# Antibody Fv variants against a DUF433 domain-containing protein

The target is a DUF433 domain-containing protein from the Terrabacteria group.

Target sequence: MIARQPGIRRGRPILAGTSVSVNRIVRWHKQGIAPEEIGRRIGHVSIAQIYAALTYYHANREAVEADMAGEDEEADRLEQEWYEAERGQR

Starting Fv, numbered sequentially along each chain: VH: QVQLVQSGAEVKKPGASVKVSCKAFGYTFTDYFIHWVRQAPGQGLEWVGWINSETGKTNYAQKFQGRVTMTRDTSISTAYMELSRLRSDDTAVYYCARFEEILEALDIWGQGTMVTVSS VL: DIQMTQSPSSVSASVGDRVTIACRASESVYNFLNWYQQRPGKAPQLLIYAASRLRSGVPSRFSGSGSGTDFTLTINSLQPEDFATYYCQQSGFSSSTFGGGTKLEIK

Folding the sequences together gives this model.
Amino acid sequence: MIARQPGIRRGRPILAGTSVSVNRIVRWHKQGIAPEEIGRRIGHVSIAQIYAALTYYHANREAVEADMAGEDEEADRLEQEWYEAERGQR
Amino acid sequence: QVQLVQSGAEVKKPGASVKVSCKAFGYTFTDYFIHWVRQAPGQGLEWVGWINSETGKTNYAQKFQGRVTMTRDTSISTAYMELSRLRSDDTAVYYCARFEEILEALDIWGQGTMVTVSS
Amino acid sequence: DIQMTQSPSSVSASVGDRVTIACRASESVYNFLNWYQQRPGKAPQLLIYAASRLRSGVPSRFSGSGSGTDFTLTINSLQPEDFATYYCQQSGFSSSTFGGGTKLEIK
């Protein structure tokens, strides 16, 4: 099932009982990768969980797309902070 | 500050074991897998395996099956890699690195731990 | 397991030169191909992810291209700080593989 859990993926939707986010599964899906291959590449999730994440995405498309855009921005910010700290620029 | 800080250099005799620690700072440790990568002197990078920091599940490169054990302690945000029955060709720098799933890449690396195996 | 073949193993070049480094996968890795830079005595650093996406703060003289099995890293107008060893990596959850590395030396 799909859950939100404090302290895991900053409260974003995850596969219940795991730290695997719906967003990761959706990003793979949008590249045309088959659900079976997604499951093999991620590991530790069932095909049923992969399809549950995809169903959740289609039922909540706007919110999931916004979350993914926010993740991209956050990743860029954290990388810039790391890069500046590594080079002593901060 | 996001960083991974590893334990200090180790000198071991053949047949012994070594356990390297990797402490995470500045992020939620259980949100990211930790990978271990080693580099023998003058050689390239060699993937050893990963640990899911949240669940403790692992996946090891075939070469290390049966000799490597990866663990973690979530209460202190620390991952461990233990390599047993050491040989001289296990002499290498051992890195821990954080796997960022958004990038599908190792975005933060520890400073490395030199493990020297000599008679 | 996926083999990653990187070429050349070393290259000598001058400041201002353009260098291209190749990486080939034994089977498709889609765009899940990363490039790392390692300066002497330092840990590797992520340079490029998703085949062509520059990490924040990476100078625009670096570029990556390719998909599937054939990938390249290009450095335009080399600078002194670019002399390092470069590694490609197939990023995978079940396993991961690095290329053999390319040492870029000042001529």

All structures and outcomes here are computed predictions, and none has been tested by experiment.

## Step 1: light-chain F32G and R55Q

Light-chain F32 in CDR-L1 rests against target W28, Q31 and I33. Light-chain R55 in CDR-L2 forms a salt bridge with target E79 and lies against W82. With F32G and R55Q, the modelled interaction gets much weaker.

The variant has no reliable placement on the target. Losing a ring and a charge together may be too costly, and glycine may loosen the loop, but neither swap can be blamed alone. The starting design remains the parent.

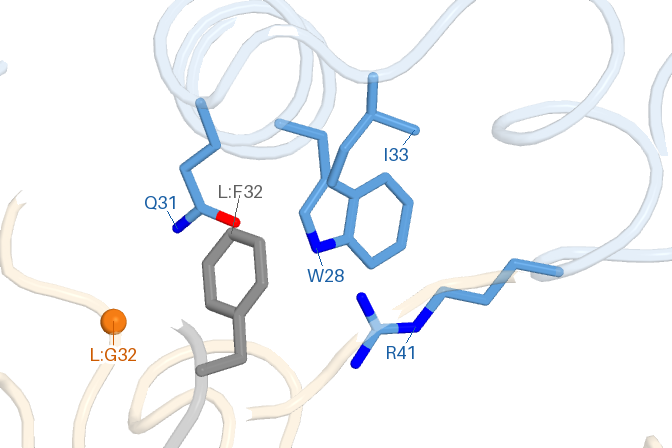
Light-chain F32G, with the old side chain in gray, the new residue in orange, and target W28, Q31, I33 and R41 in blue. Each close-up shows one of several predicted models, with close polar atoms joined by dashes; a bond that most other predictions lack is treated as absent in the text.

## Step 2: heavy-chain E100L and I102A

Both swaps fall in CDR-H3, where heavy-chain E100 grazes target R9 and heavy-chain I102 sits against target E71 and A75. The variant is predicted to bind more tightly and becomes the parent.

L100 now meets target A75, while A102 only brushes that helix, and light-chain R55 loses its salt bridge. A nonpolar residue at position 100 probably suits the alanine surface better than a glutamate near an acidic helix, though the two swaps are not separated.

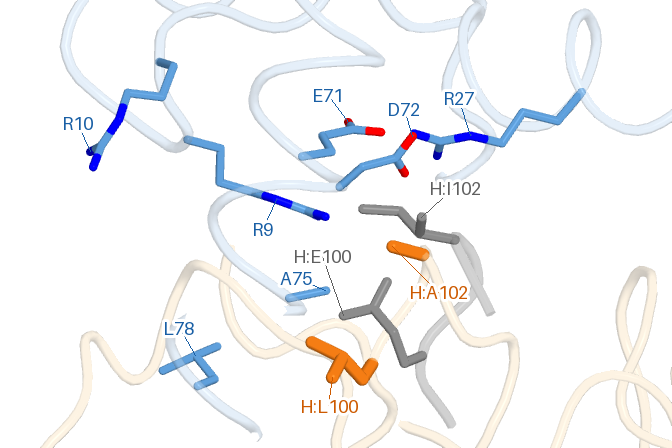
Heavy-chain E100L and I102A near target R9, E71, D72, A75 and L78.

## Step 3: heavy-chain T55V

Heavy-chain T55 in CDR-H2 makes glancing contact with target S19, and T55V trades its hydroxyl for a methyl group. Predicted binding is about the same.

The valine reaches target I8, but this small hydrophobic contact seems to add little. The swap is dropped.

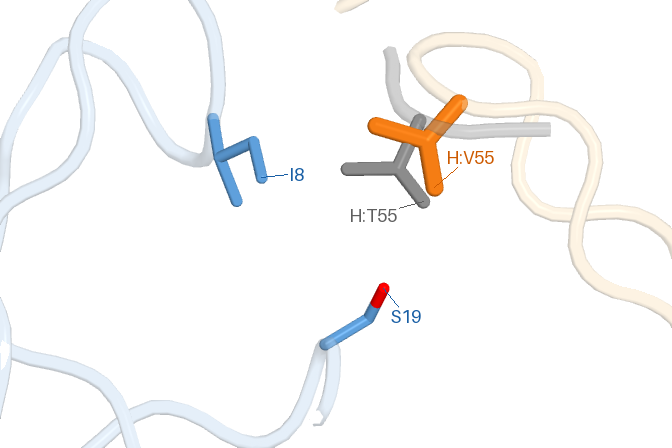
Heavy-chain T55V beside target I8 and S19.

## Step 4: heavy-chain E54Y, E101H and A102Y

Heavy-chain E54 in CDR-H2 lies against target I8. In CDR-H3, E101 hydrogen-bonds to target S21, contacts R24 and sits near the like charge of E71, while heavy-chain A102 skims target E71, D72 and A75. The three swaps make the modelled interaction far weaker, and the parent stands.

No dependable pose emerges. Plausible causes are the loss of an acid beside target R24 and crowding by the new rings, but their shares are unknown.

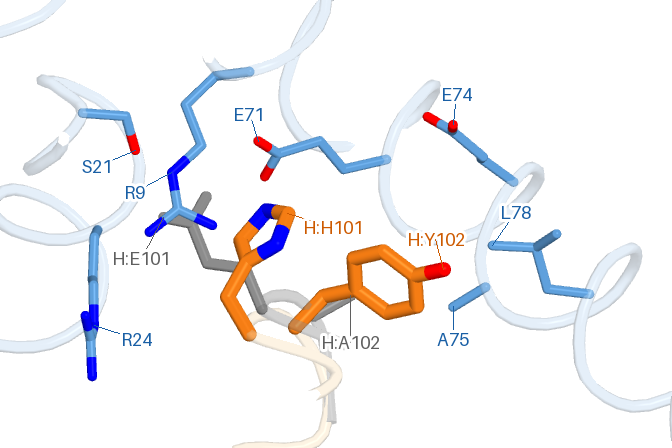
Heavy-chain E101H and A102Y among target R9, S21, R24, E71 and A75.

## Step 5: light-chain F32S and F93L

Light-chain F32 covers target W28, Q31 and I33. Light-chain F93 in CDR-L3 nestles against target W28, I33 and R41, and its backbone hydrogen-bonds to R24. With serine and leucine in their places, the Fv is predicted to bind much more weakly.

Its position is too uncertain to read contacts from. Removing both rings probably leaves the hydrophobic patch around target W28 poorly covered. Neither swap is kept.

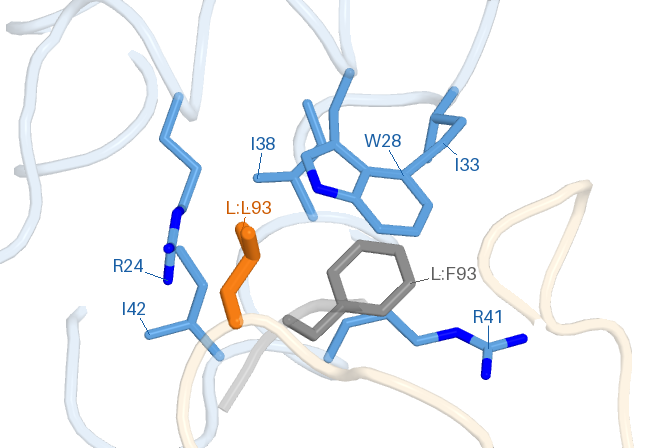
Light-chain F93L with target R24, W28, I33, I38, R41 and I42.

## Step 6: heavy-chain K57E

K57E reverses the charge of a heavy-chain CDR-H2 residue that only just reaches target G17 and S19. The modelled interaction gets stronger, and E57 is carried forward.

The glutamate hydrogen-bonds to both the backbone and the side chain of target S19, although a few hydrogen bonds disappear elsewhere. Unlike lysine, it can accept such bonds, and its charge may also suit a site rich in arginines.

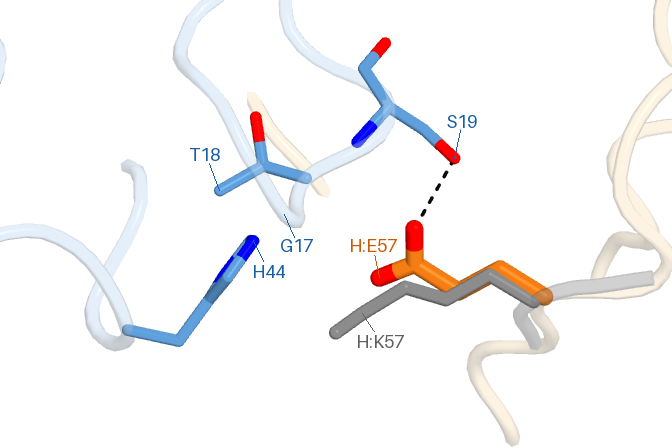
Heavy-chain K57E next to target G17, T18, S19 and H44.

## Step 7: light-chain G92Y

Light-chain G92 in CDR-L3 has only faint contact with target R24. Given a tyrosine there, the design is predicted to bind more weakly, so the parent keeps its glycine.

Y92 hydrogen-bonds to target E37 and leans on R41. However, light-chain E27 loses a salt bridge to target R40, light-chain S28 a backbone hydrogen bond to target R41, and heavy-chain W50 its contact with target S19. In this parent, fitting the ring may cost more than it returns.

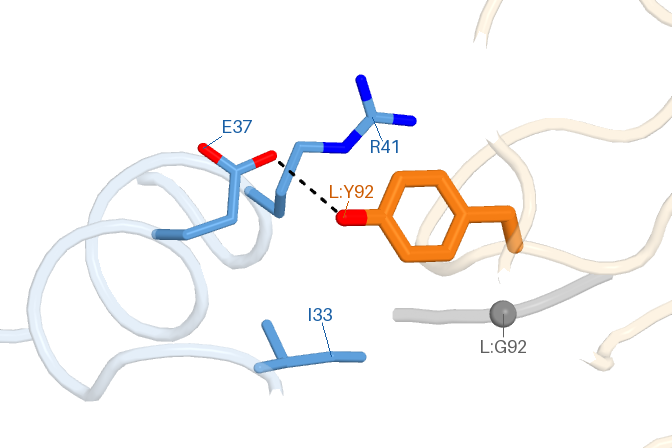
Light-chain G92Y with target I33, E37 and R41.

## Step 8: light-chain F93R

F93R puts a positive charge where the light-chain ring meets target W28, I33 and R41. This single swap greatly weakens the modelled interaction and is discarded.

The Fv no longer settles into a credible pose. Arginine is likely a poor match for a hydrophobic patch bordered by target R24 and R41, since it must shed water while approaching like charges.

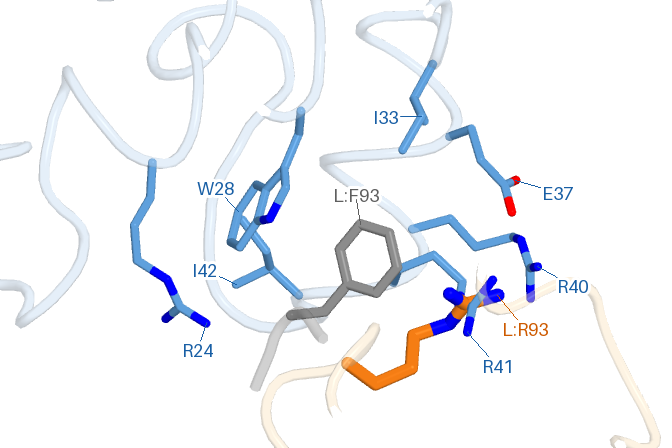
Light-chain F93R, overlaid on the parent's pose, with target R24, W28, I33 and R41.

## Step 9: heavy-chain L100F and light-chain S94W

Heavy-chain L100 touches target A75 and L78. Light-chain S94 in CDR-L3 lies against target I42 and hydrogen-bonds to its backbone. Making both aromatic leaves predicted binding essentially level, and the parent is unchanged.

F100 contacts target E74 and A75, and W94 spreads over target S19, V20, I42 and H44. Meanwhile, heavy-chain W50 and N52 leave target S19, and heavy-chain L103 leaves target E79, so gains and losses may cancel.

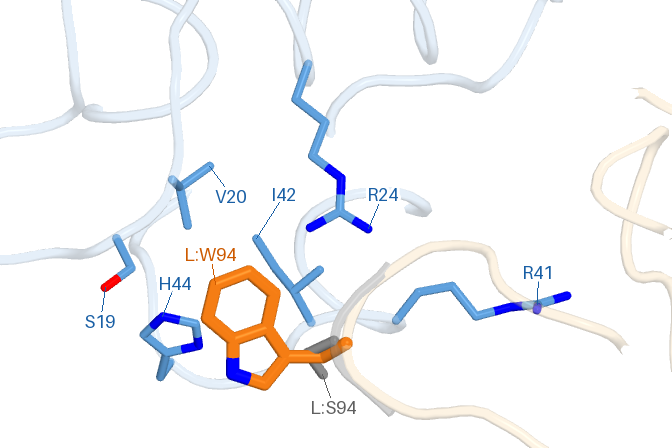
Light-chain S94W among target S19, V20, I42 and H44.

## Step 10: light-chain F32G, R55Q and F93Y

Light-chain F32 and F93 share the target's W28 and I33 patch, while light-chain R55 meets target E79 and W82. This step repeats the swaps of step 1 and adds a hydroxyl to the ring at position 93. The result is predicted to bind far more weakly and is set aside.

There is no trustworthy pose to inspect. F32G and R55Q already fare badly without F93Y, so this shows only that tyrosine does not rescue them.

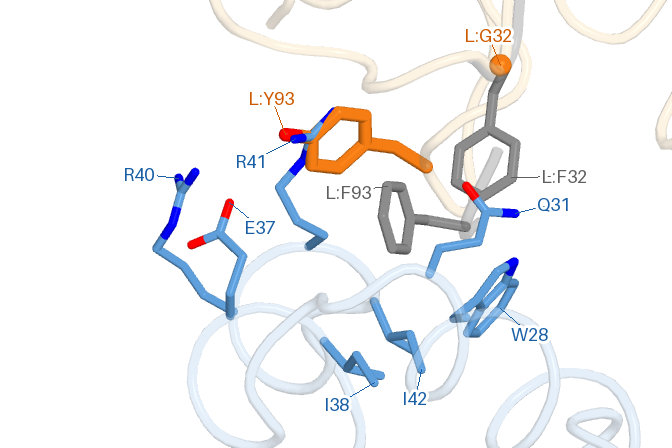
Light-chain F93Y and F32G, overlaid on the parent's pose, with target W28, Q31, I38, R41 and I42.

## Step 11: light-chain S94W

Here S94W comes alone, replacing the light-chain serine that hydrogen-bonds to the backbone of target I42. The modelled interaction holds steady, and the parent retains serine.

Tryptophan again covers target S19, V20, I42 and H44, while heavy-chain W50, L100 and L103 each give up a contact. The broader footprint appears to be offset elsewhere.

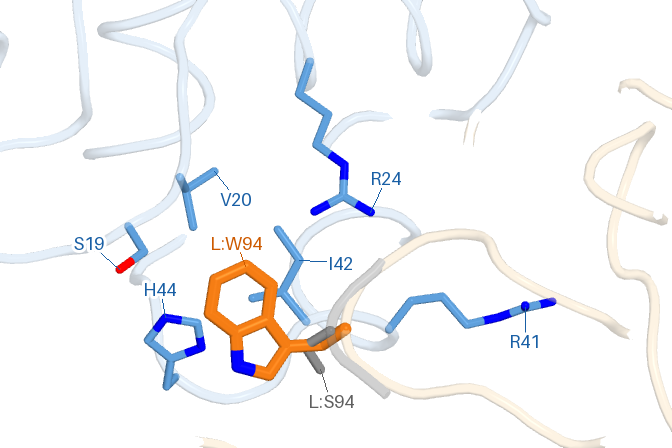
Light-chain S94W with target S19, V20, R24, R41, I42 and H44.

## Step 12: heavy-chain E54M and I108F

Heavy-chain E54 contacts target I8, and heavy-chain I108 in CDR-H3 contacts target W82. Methionine and phenylalanine make no appreciable difference to predicted binding, and neither is adopted.

M54 lies against target Q5 instead, and F108 stays on target W82. The swaps seem to exchange comparable contacts, while heavy-chain L100 and L103 lose some packing.

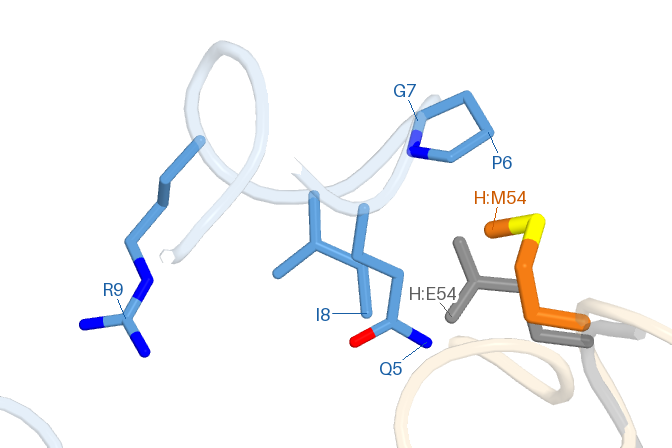
Heavy-chain E54M alongside target Q5, P6, G7, I8 and R9.

## Step 13: light-chain E27R

Light-chain E27 in CDR-L1 forms a salt bridge with target R40 but also sits near the acidic target E37. After the swap to arginine, the Fv is predicted to bind about as tightly as before.

The arginine finds no lasting partner, and the pose shifts, bringing heavy-chain W50 and E57 onto target H44. Removing an attraction and a repulsion together may explain the even result. The parent stays.

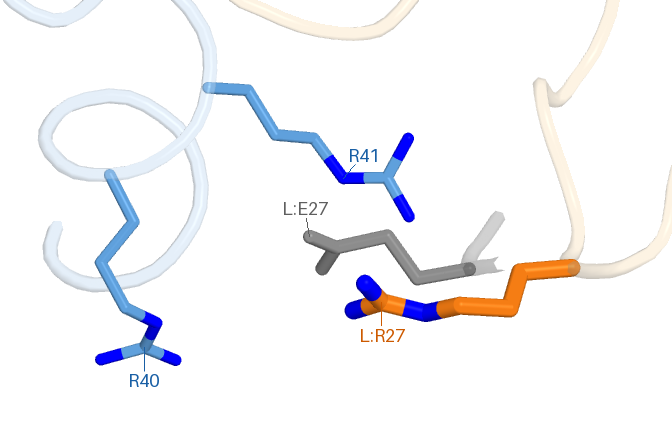
Light-chain E27R near target R40 and R41.

## Step 14: light-chain F32S

F32S alone removes the light-chain ring from target W28, Q31 and I33. The strength of the modelled interaction hardly changes, and the swap is not taken up.

Serine merely grazes target Q31, while heavy-chain D31 and E54 gain contacts along the target loop from G7 to R10, perhaps compensating. The ring is thus dispensable in this parent. That points to F93L, or the combined loss of both rings, as the likelier problem in step 5.

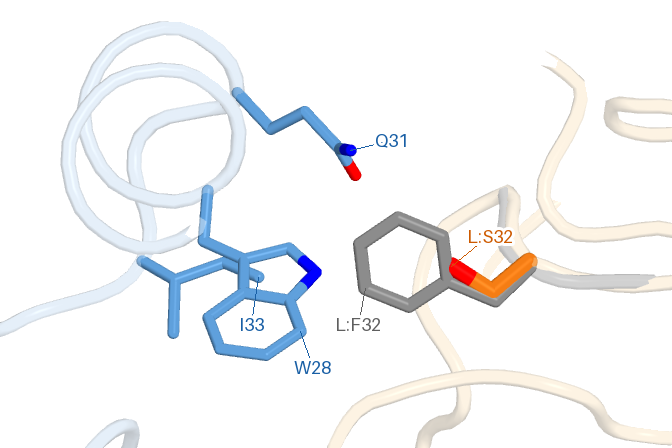
Light-chain F32S facing target W28, Q31 and I33.

## Step 15: heavy-chain L100F and A102I, light-chain S94W

Heavy-chain L100 rests on target A75 and L78, and heavy-chain A102 lightly touches target R27, E71, D72 and A75. Light-chain S94 holds target I42. With all three swaps, the design is predicted to bind more tightly and becomes the parent.

F100 sits on target A75, the restored I102 on target E71 and A75, and W94 on target S19, V20, I42 and H44. Step 9 differs only in lacking A102I, so isoleucine makes the difference in this setting, probably by filling space that alanine leaves open. Whether it needs the two aromatic swaps is untested.

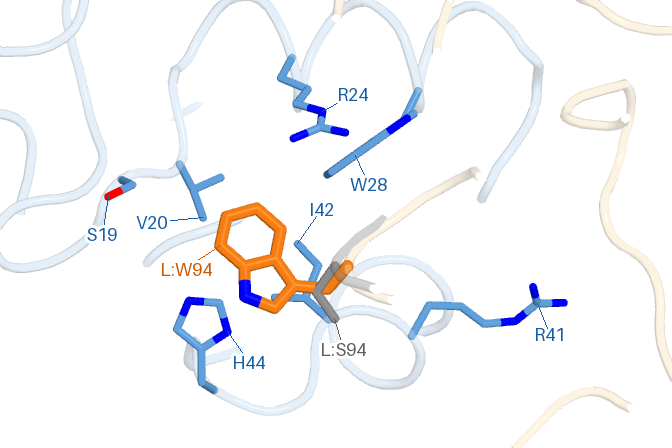
Light-chain S94W surrounded by target S19, V20, R24, W28, I42 and H44.

## Step 16: light-chain Y30I

Light-chain Y30 in CDR-L1 lies against target I33. Swapping it for isoleucine weakens the modelled interaction, so tyrosine stays.

I30 still reaches target I33, and the local contacts do not explain the drop. Farther away, heavy-chain E57 loses a hydrogen bond to target S19 and heavy-chain I102 leaves target E71, suggesting that the ring helps seat the whole Fv.

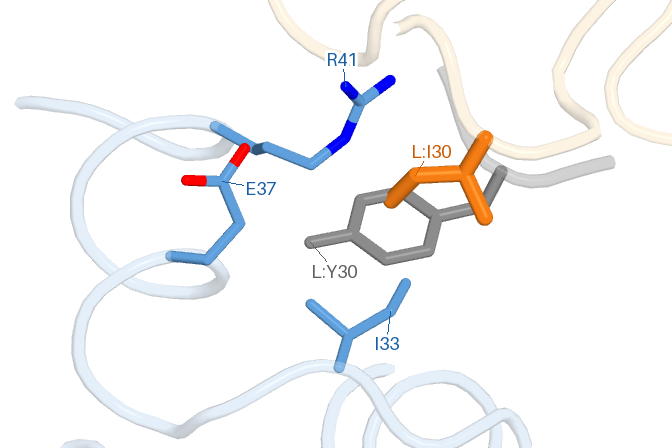
Light-chain Y30I beside target I33, E37 and R41.

## Step 17: light-chain G92Y

In the current parent, light-chain G92 has no persistent contact with the target. With G92Y the modelled interaction gets stronger, and the swap is kept.

As in step 7, tyrosine hydrogen-bonds to target E37 and lies against R41, and light-chain E27 loses its bridge to target R40. These contacts therefore cannot explain the opposite outcome. The parents differ by the three swaps of step 15, and nearby light-chain W94 may help the loop accommodate the ring, though no variant isolates that effect.

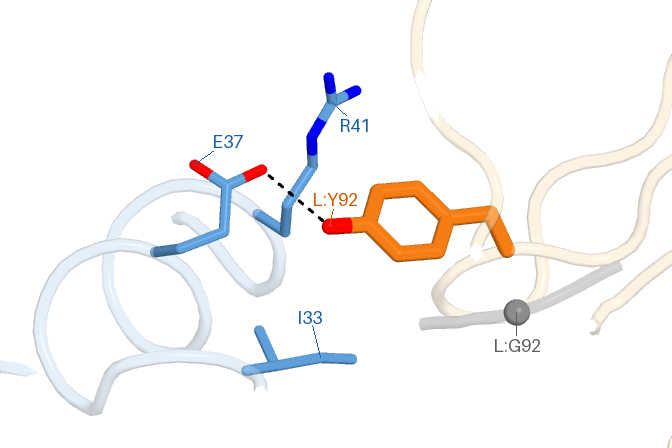
Light-chain G92Y against target I33, E37 and R41.

## The resulting design and what the target wants

The best design comes from step 17 and is predicted to bind far more tightly than the start, with a confidently modelled interface. It carries heavy-chain K57E and E100F and light-chain G92Y and S94W.

Its sequence: VH: QVQLVQSGAEVKKPGASVKVSCKAFGYTFTDYFIHWVRQAPGQGLEWVGWINSETGETNYAQKFQGRVTMTRDTSISTAYMELSRLRSDDTAVYYCARFFEILEALDIWGQGTMVTVSS VL: DIQMTQSPSSVSASVGDRVTIACRASESVYNFLNWYQQRPGKAPQLLIYAASRLRSGVPSRFSGSGSGTDFTLTINSLQPEDFATYYCQQSYFWSSTFGGGTKLEIK

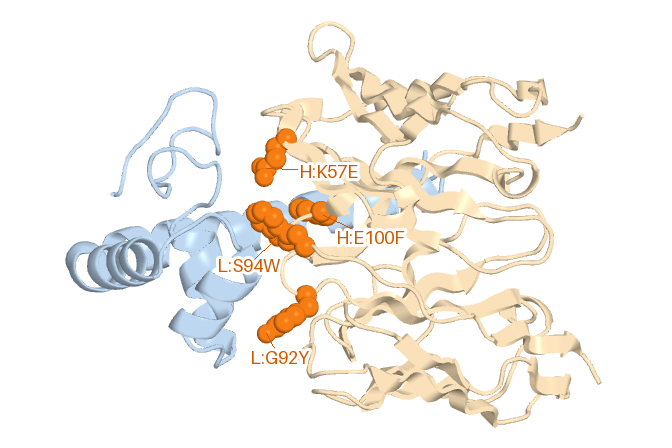
The whole complex, with the target in pale blue, the Fv in pale orange, and side chains that differ from the start as orange spheres.

The predictions favor aromatic cover of the target surface around W28, I33, I38 and R41. Light-chain F93 is the best-supported anchor, and tyrosine is preferred to isoleucine at light-chain position 30, whereas light-chain F32 can give way to serine. Light-chain W94, which ends up against target R24 and W28, is neutral alone. Light-chain Y92 helps only in the design that also has W94 and heavy-chain F100 and I102.

Along the target helix from E71 to W82, the predictions favor sizeable hydrophobic residues at heavy-chain positions 100 and 102. Heavy-chain L103 and I108 continue that packing, and light-chain R55 pairs with target E79. Acids face the target's basic residues, with heavy-chain E101 bridging to target R9 and R24 and heavy-chain D31 to target R10, though none of these salt bridges is tested alone. Glutamate is also favored over lysine at heavy-chain position 57, even though its hydrogen bonds to target S19 do not persist.

The predictions argue against arginine at light-chain position 93, removing the light-chain 32 and 93 rings together, pairing light-chain F32G with R55Q, and placing rings at heavy-chain 54, 101 and 102 at once. Added contacts often leave predicted binding unchanged, so each swap is best judged across the whole interface and retested when its neighbors change.